The target is a PD(D/E)XK endonuclease domain-containing protein from Alphaproteobacteria: MNAIDATTVTGAAGEHLVMSRLLSRGYIAALAPQGVPNFDIVVTSVEGTQLCAFQVKTRWAKGSDGGWHMRQKHEDLQNPRIFYCFVDLGKDASAVPVVHVIPSQIVAEAIRSSHQTWLSNPGAHGHVRKDSNVRRLLPDYTRLMGQDTPYKAGWLDRYRENWDQIATVTRPVPQLEEQG

The starting design is a 73-residue helical minibinder: SKKMIAFANLAEIIIAQYKIVKKEKGFTDEEVKQAQEKELRKLMKKAGLTEKQQEVVLKYFRREFDAYVKANQ

The site on the target is mostly loops, with some strand and helix. It mixes nonpolar residues, such as Phe39, Leu51 and Leu176, with charged ones, such as Lys73, Asp76 and Arg81. All structures and binding effects here are computed, and none was measured. Each variant is compared with the baseline, the best design so far, and every swap is in the binder.

Problem: What does Asn9→Gln do in helix 1?

Solution: Predicted affinity is higher, and this becomes the baseline. Like Asn, Gln packs against target Leu51, Arg81 and Pro174 and hydrogen-bonds to Arg81 and the Thr49 backbone. It also bonds to the Leu51 backbone, probably because its extra methylene extends the amide's reach.

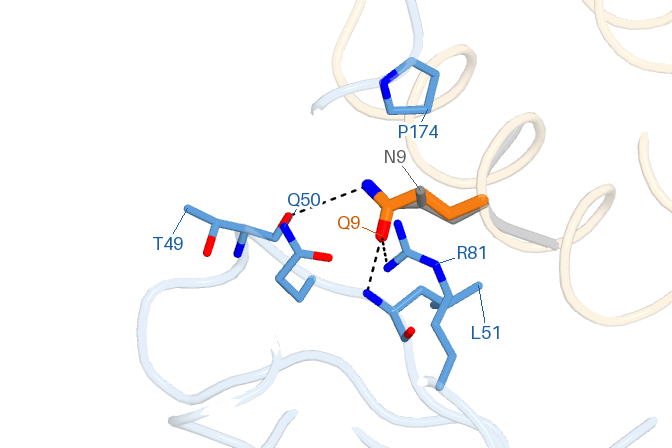
Asn9→Gln, with the old side chain gray, the new one orange, and target residues including Thr49, Leu51 and Arg81 blue. The close-ups each come from a single predicted structure, whose polar contacts are dashed; the text goes by what most predictions agree on, which may be fewer bonds.

Problem: How do Ile20→Val, Leu43→Lys and Val56→Lys, one per helix, fare together?

Solution: The variant ranks lower. Position 20 trades target Leu77 for Asp76, Lys43 only grazes target Pro33 and Val36, and position 56 leaves target Leu176 and Glu178 for Gln179. Lost hydrophobic packing is plausible, but no single swap can be blamed.

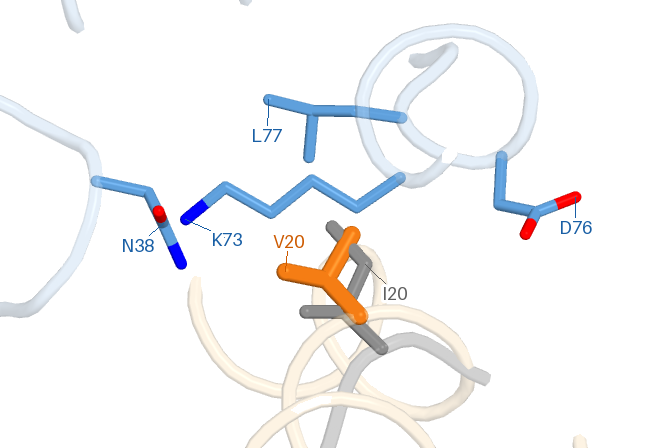
Ile20→Val beside target Lys73, Asp76 and Leu77.

Problem: What follows from Ala16→Met in helix 1?

Solution: Predicted binding is much weaker. Ala16 rests against target Asn79, whereas the Met variant cannot be placed reliably. There may be room here only for a small side chain.

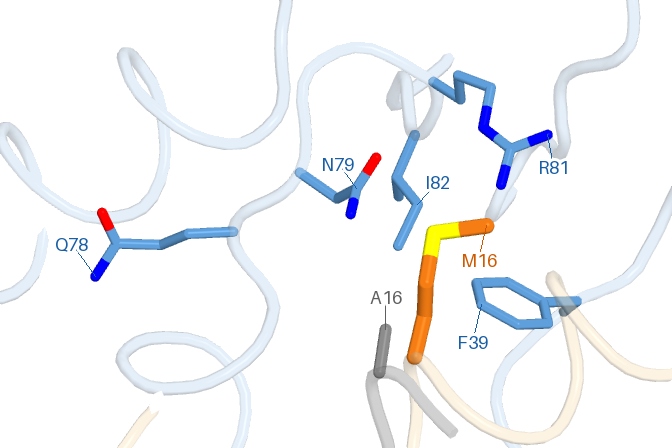
Ala16→Met near target Asn79, Arg81 and Ile82.

Problem: Where does Ile13→Asp, midway along helix 1, rank?

Solution: It ranks far lower, with no dependable model of the complex. Ile13 sits among target Phe39, Cys52, Ala53, Arg81 and Ile82. Burying a carboxylate in this largely nonpolar pocket is probably costly, even beside an arginine.

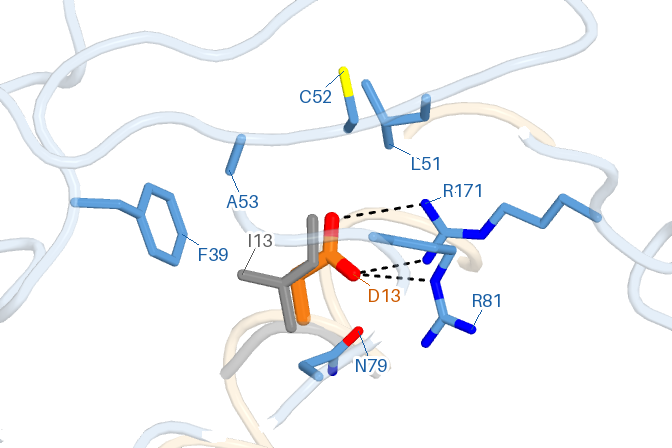
Ile13→Asp among target Phe39, Cys52, Ala53 and Arg81.

Problem: What happens with Leu10→Phe, Glu12→Ala and Val56→Asn?

Solution: The variant scores far below the baseline, and its placement is uncertain. It removes Glu12's salt bridge to target Arg81 and alters side chains that touched target Leu51, Leu176 and Glu178. Their separate effects are unknown.

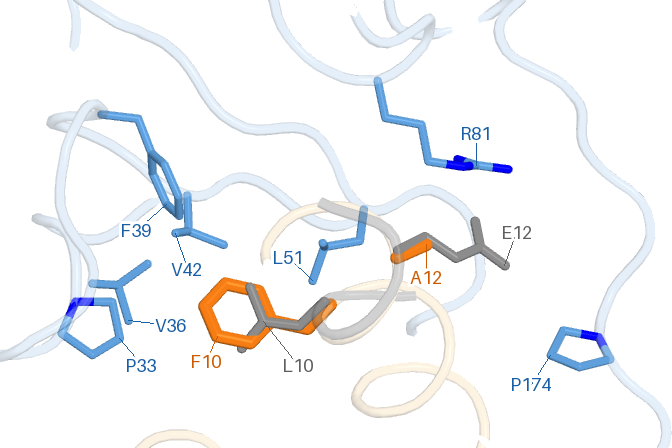
Leu10→Phe and Glu12→Ala near target Leu51 and Arg81.

Problem: How does helix 1 respond to Ile5→Ala, Ala8→Val and Gln9→Leu?

Solution: Predicted affinity is much lower, and no convincing complex emerges. Leu cannot form Gln9's side-chain hydrogen bonds, and the other swaps reshape the surface facing target Val173, Pro174 and Leu176. Any of these could contribute.

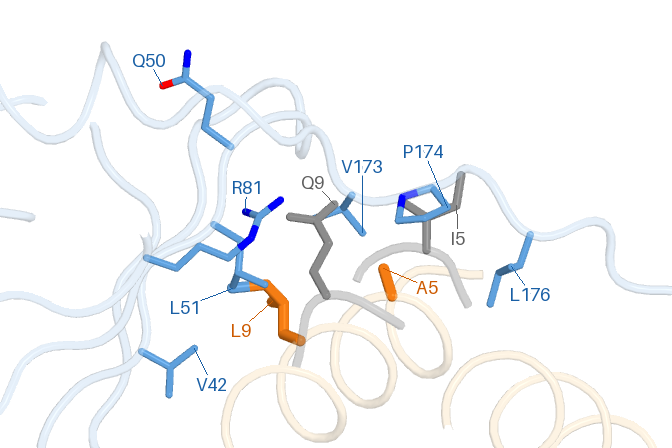
Gln9→Leu and Ile5→Ala near target Leu51, Pro174 and Leu176.

Problem: What is the effect of Ile13→Met?

Solution: Predicted binding is weaker. Met keeps all of Ile's partners and adds target Leu51, so contacts alone do not explain it. The pocket may prefer a compact, branched side chain to a long, flexible one.

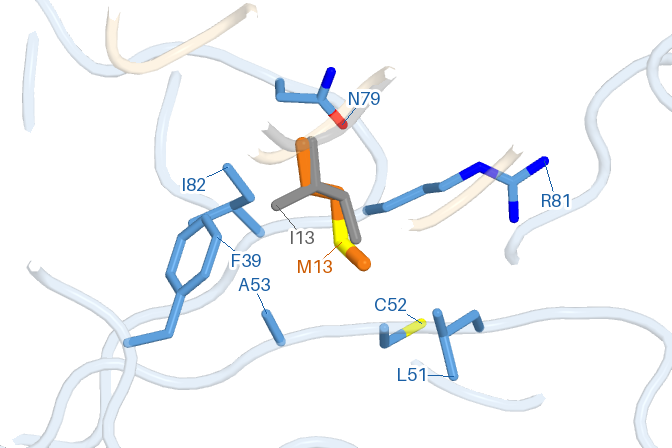
Ile13→Met among target Phe39, Leu51 and Ile82.

Problem: How do Ala6→Leu and Phe7→Gln in helix 1 fare with Leu58→Ala in helix 3?

Solution: The variant scores above the baseline, and all three swaps carry forward. Ala6 hardly reached target Leu51, while the larger Leu6 packs against it and Thr44. Positions 7 and 58 make no lasting target contact, though that does not prove Leu6 deserves the credit.

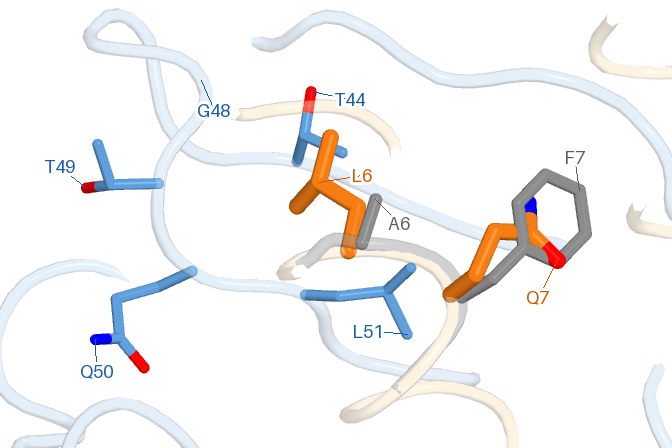
Ala6→Leu and Phe7→Gln near target Thr44 and Leu51.

Problem: What comes of Lys59→Arg in helix 3?

Solution: Predicted affinity is essentially unchanged, so Lys stays. Either positive side chain forms a salt bridge with target Glu177.

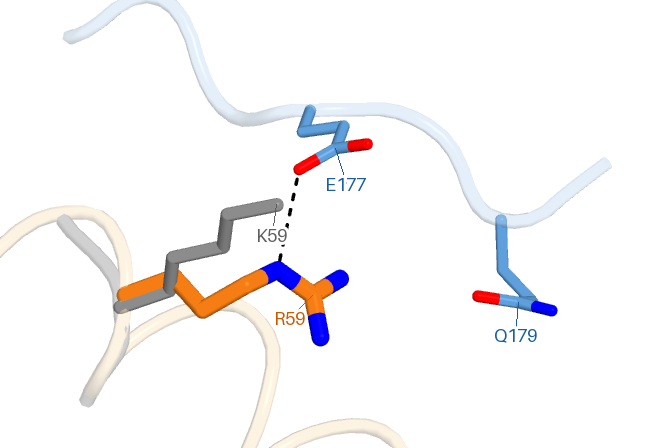
Lys59→Arg beside target Glu177 and Gln179.

Problem: How does Val57→Tyr in helix 3 compare?

Solution: It ranks much lower. Val57 brushes target Leu176, but Tyr finds no stable partner. Among other shifts, binder Val56 loses target Leu176 and binder Gln9 loses target Pro174, suggesting that the bulky ring disturbs how the helices sit.

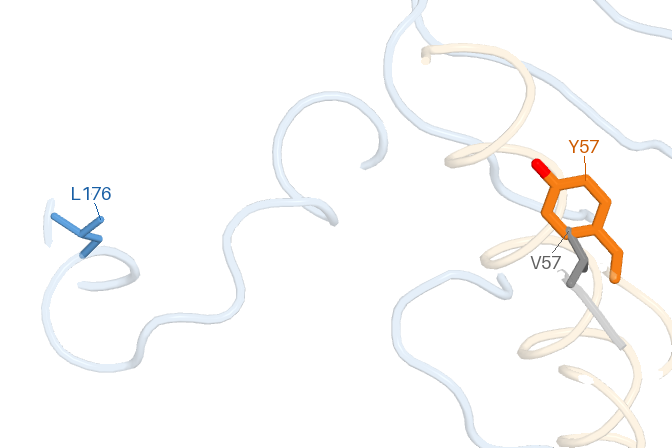
Val57→Tyr near target Leu176.

Problem: What does Ala58→Leu, restoring the starting residue, do?

Solution: Predicted binding is far weaker, so Ala58 matters in this baseline. Neither residue steadily touches the target, but binder Gln17 loses its hydrogen bond to target Asn38, while binder Leu10 picks up target Val42. The effect is probably indirect, through the binder's own packing.

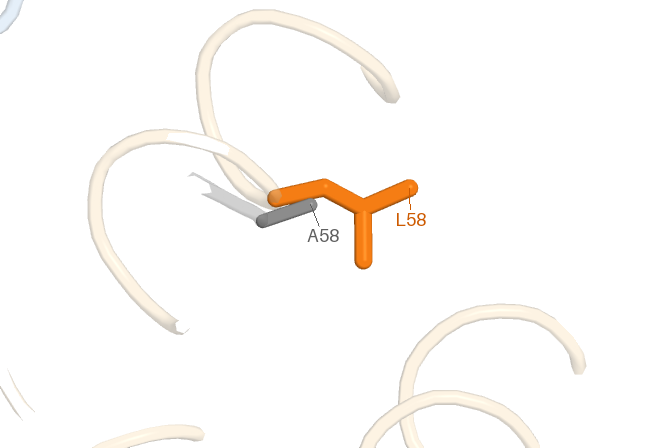
Ala58→Leu, with no target residue close enough to draw.

Problem: What about Tyr68→His, late in helix 3?

Solution: The variant ranks higher and becomes the baseline. Neither ring makes steady target contact. Elsewhere, binder Leu10 and Tyr60 gain packing against target Leu51 and Gln175 respectively, while binder Ile5 loses target Val173. These shifts offer no clear explanation.

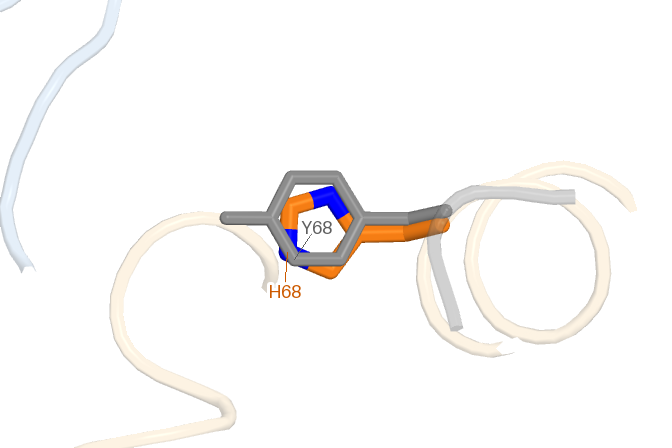
Tyr68→His, with no target residue within drawing range.

Problem: How does Gln9→Tyr fare?

Solution: It scores far below the baseline. Tyr adds packing against target Thr49 and Gln50 and keeps the Thr49 backbone bond, but loses the hydrogen bonds to Arg81 and the Leu51 backbone. Extra surface apparently cannot replace a well-placed amide.

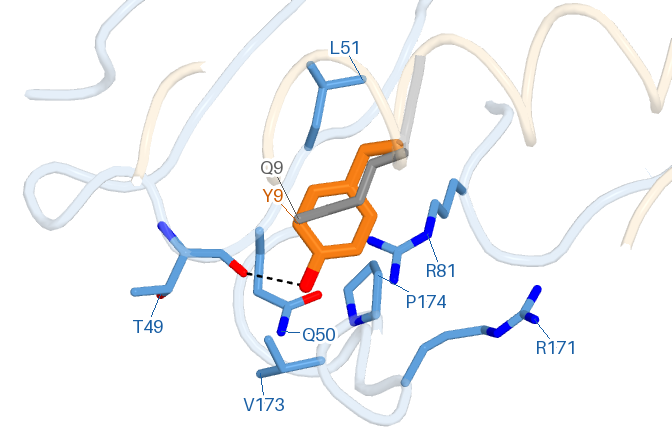
Gln9→Tyr among target Thr49, Gln50, Leu51 and Arg81.

Problem: What results from Gln9→His, Ala16→Val and Leu43→Val?

Solution: Predicted affinity is far lower, with no trustworthy bound arrangement. His may miss Gln's hydrogen bonds, Val16 may crowd target Asn79, and Val43 may fall short of target Val36. This variant cannot distinguish these possibilities.

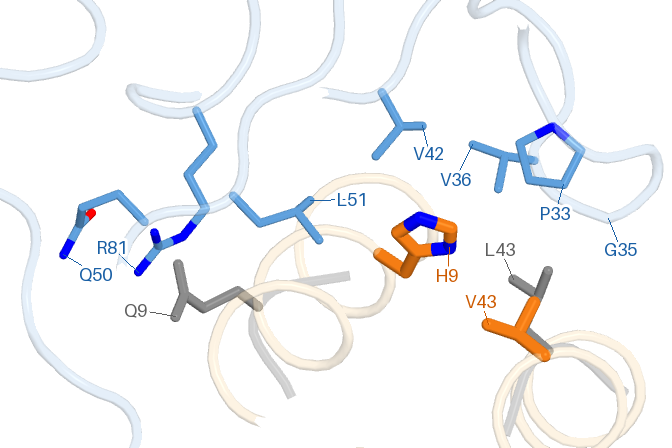
Gln9→His and Leu43→Val, overlaid on the earlier design's pose, near target Val36, Leu51 and Arg81.

Problem: What does Ile5→Ala do alone?

Solution: It ranks far lower. Ile5 lies against target Leu176, whereas Ala merely skims Val173 and Pro174. Binder Tyr60 and Arg63 also let go of target Gln175. New contacts elsewhere, including a salt bridge from binder Glu12 to target Arg171, seem unable to offset the missing hydrophobic bulk.

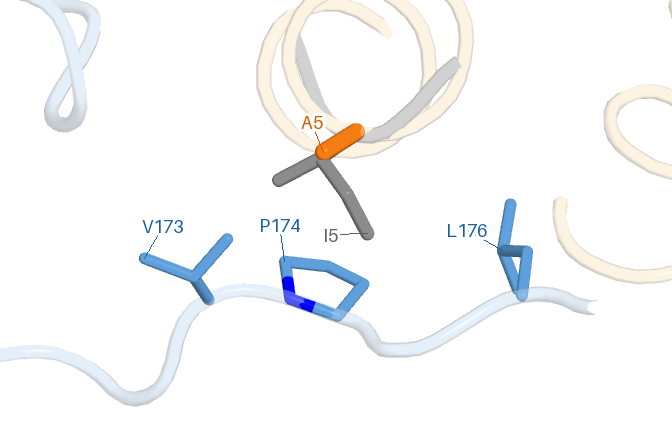
Ile5→Ala beside target Val173, Pro174 and Leu176.

Problem: Where does Glu39→Ser in helix 2 leave the design?

Solution: Predicted binding is much weaker. Glu39 leans on target Pro37, while Ser only just reaches target Gly35. Reach may matter, as may serine's lower tendency to form helices.

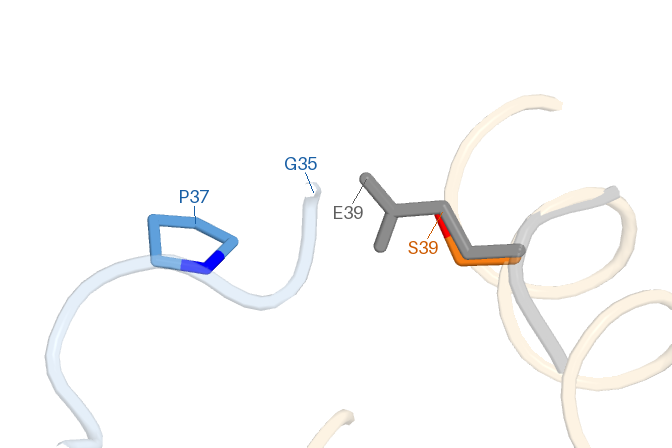
Glu39→Ser near target Gly35 and Pro37.

Problem: How does Ile20→Gln in helix 1 compare?

Solution: The variant scores far below the baseline. Gln stays against target Lys73 but loses Leu77. Val20 lost that contact too, suggesting that this position needs both nonpolar character and sufficient length.

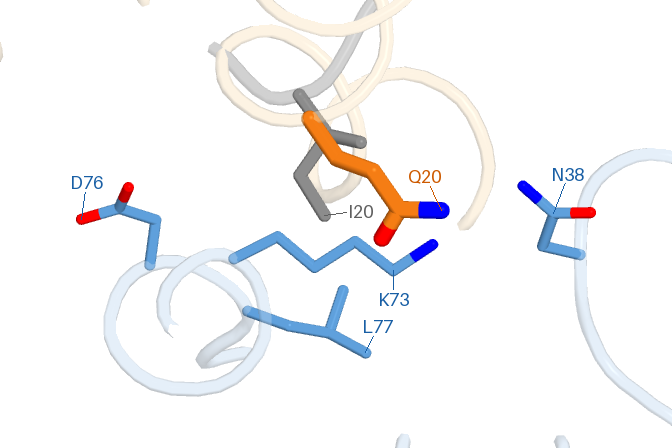
Ile20→Gln beside target Lys73 and Leu77.

Problem: What do Ile5→Met, Leu6→Asp and Ala8→Val do together?

Solution: Predicted affinity is much lower, and the binder's position is unresolved. Asp6 puts a charge where Leu met target Thr44, Thr49 and Leu51. That is plausibly costly, but the other swaps, facing target Leu176 and Pro174, may share the blame.

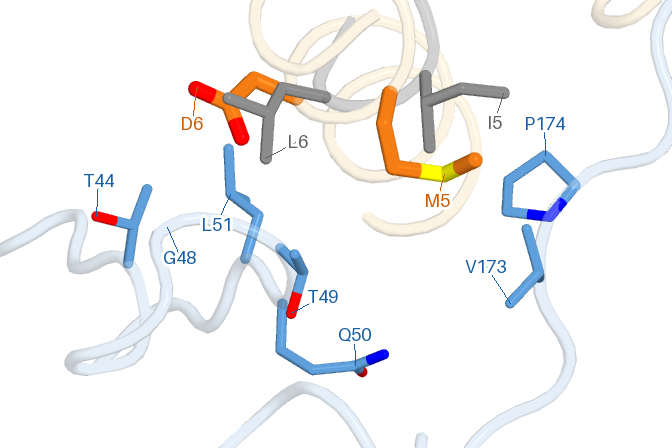
Leu6→Asp and Ile5→Met, overlaid on the earlier design's pose, near target Thr44, Leu51 and Pro174.

The best design carries Ala6→Leu, Phe7→Gln, Asn9→Gln, Leu58→Ala and Tyr68→His, and ranks far higher than the start: SKKMILQAQLAEIIIAQYKIVKKEKGFTDEEVKQAQEKELRKLMKKAGLTEKQQEVVAKYFRREFDAHVKANQ

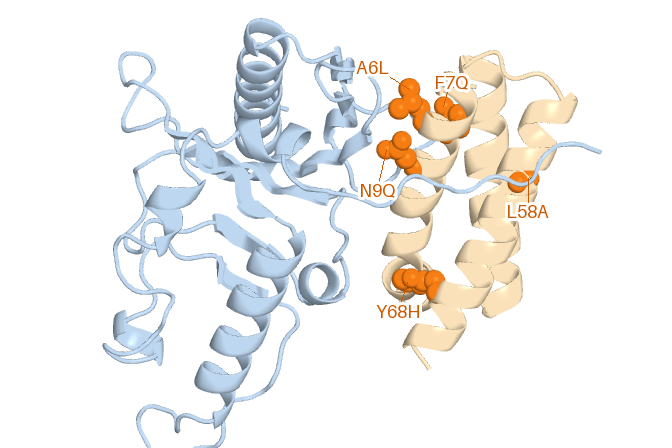
The final complex, with the target pale blue, the binder pale orange and side chains that differ from the start as orange spheres.

The predictions favor an interface carried by binder helix 1. At its center, Gln9 bonds to the target's Thr49 and Leu51 backbone and to Arg81, and branched, nonpolar Ile13 fills the pocket by target Phe39. Sizeable hydrophobic side chains flank them: Ile5 on target Leu176, Ile20 on target Leu77 and, though never tested alone, Leu6 on target Leu51. Position 16 does better as small Ala than as Met. In the final model, binder Glu12, Lys23 and Glu24 pair with target Arg81, Asp76 and Lys73 respectively.

Beyond that helix, the predictions favor binder Glu39 against target Pro37, accept Lys or Arg at binder position 59, and prefer Ala58 and His68 away from the interface. They argue against a buried charge or a flexible chain at binder position 13, replacing the glutamine at 9, shortening 5 or 39, making 20 polar, and adding bulk at 16, 57 or 58.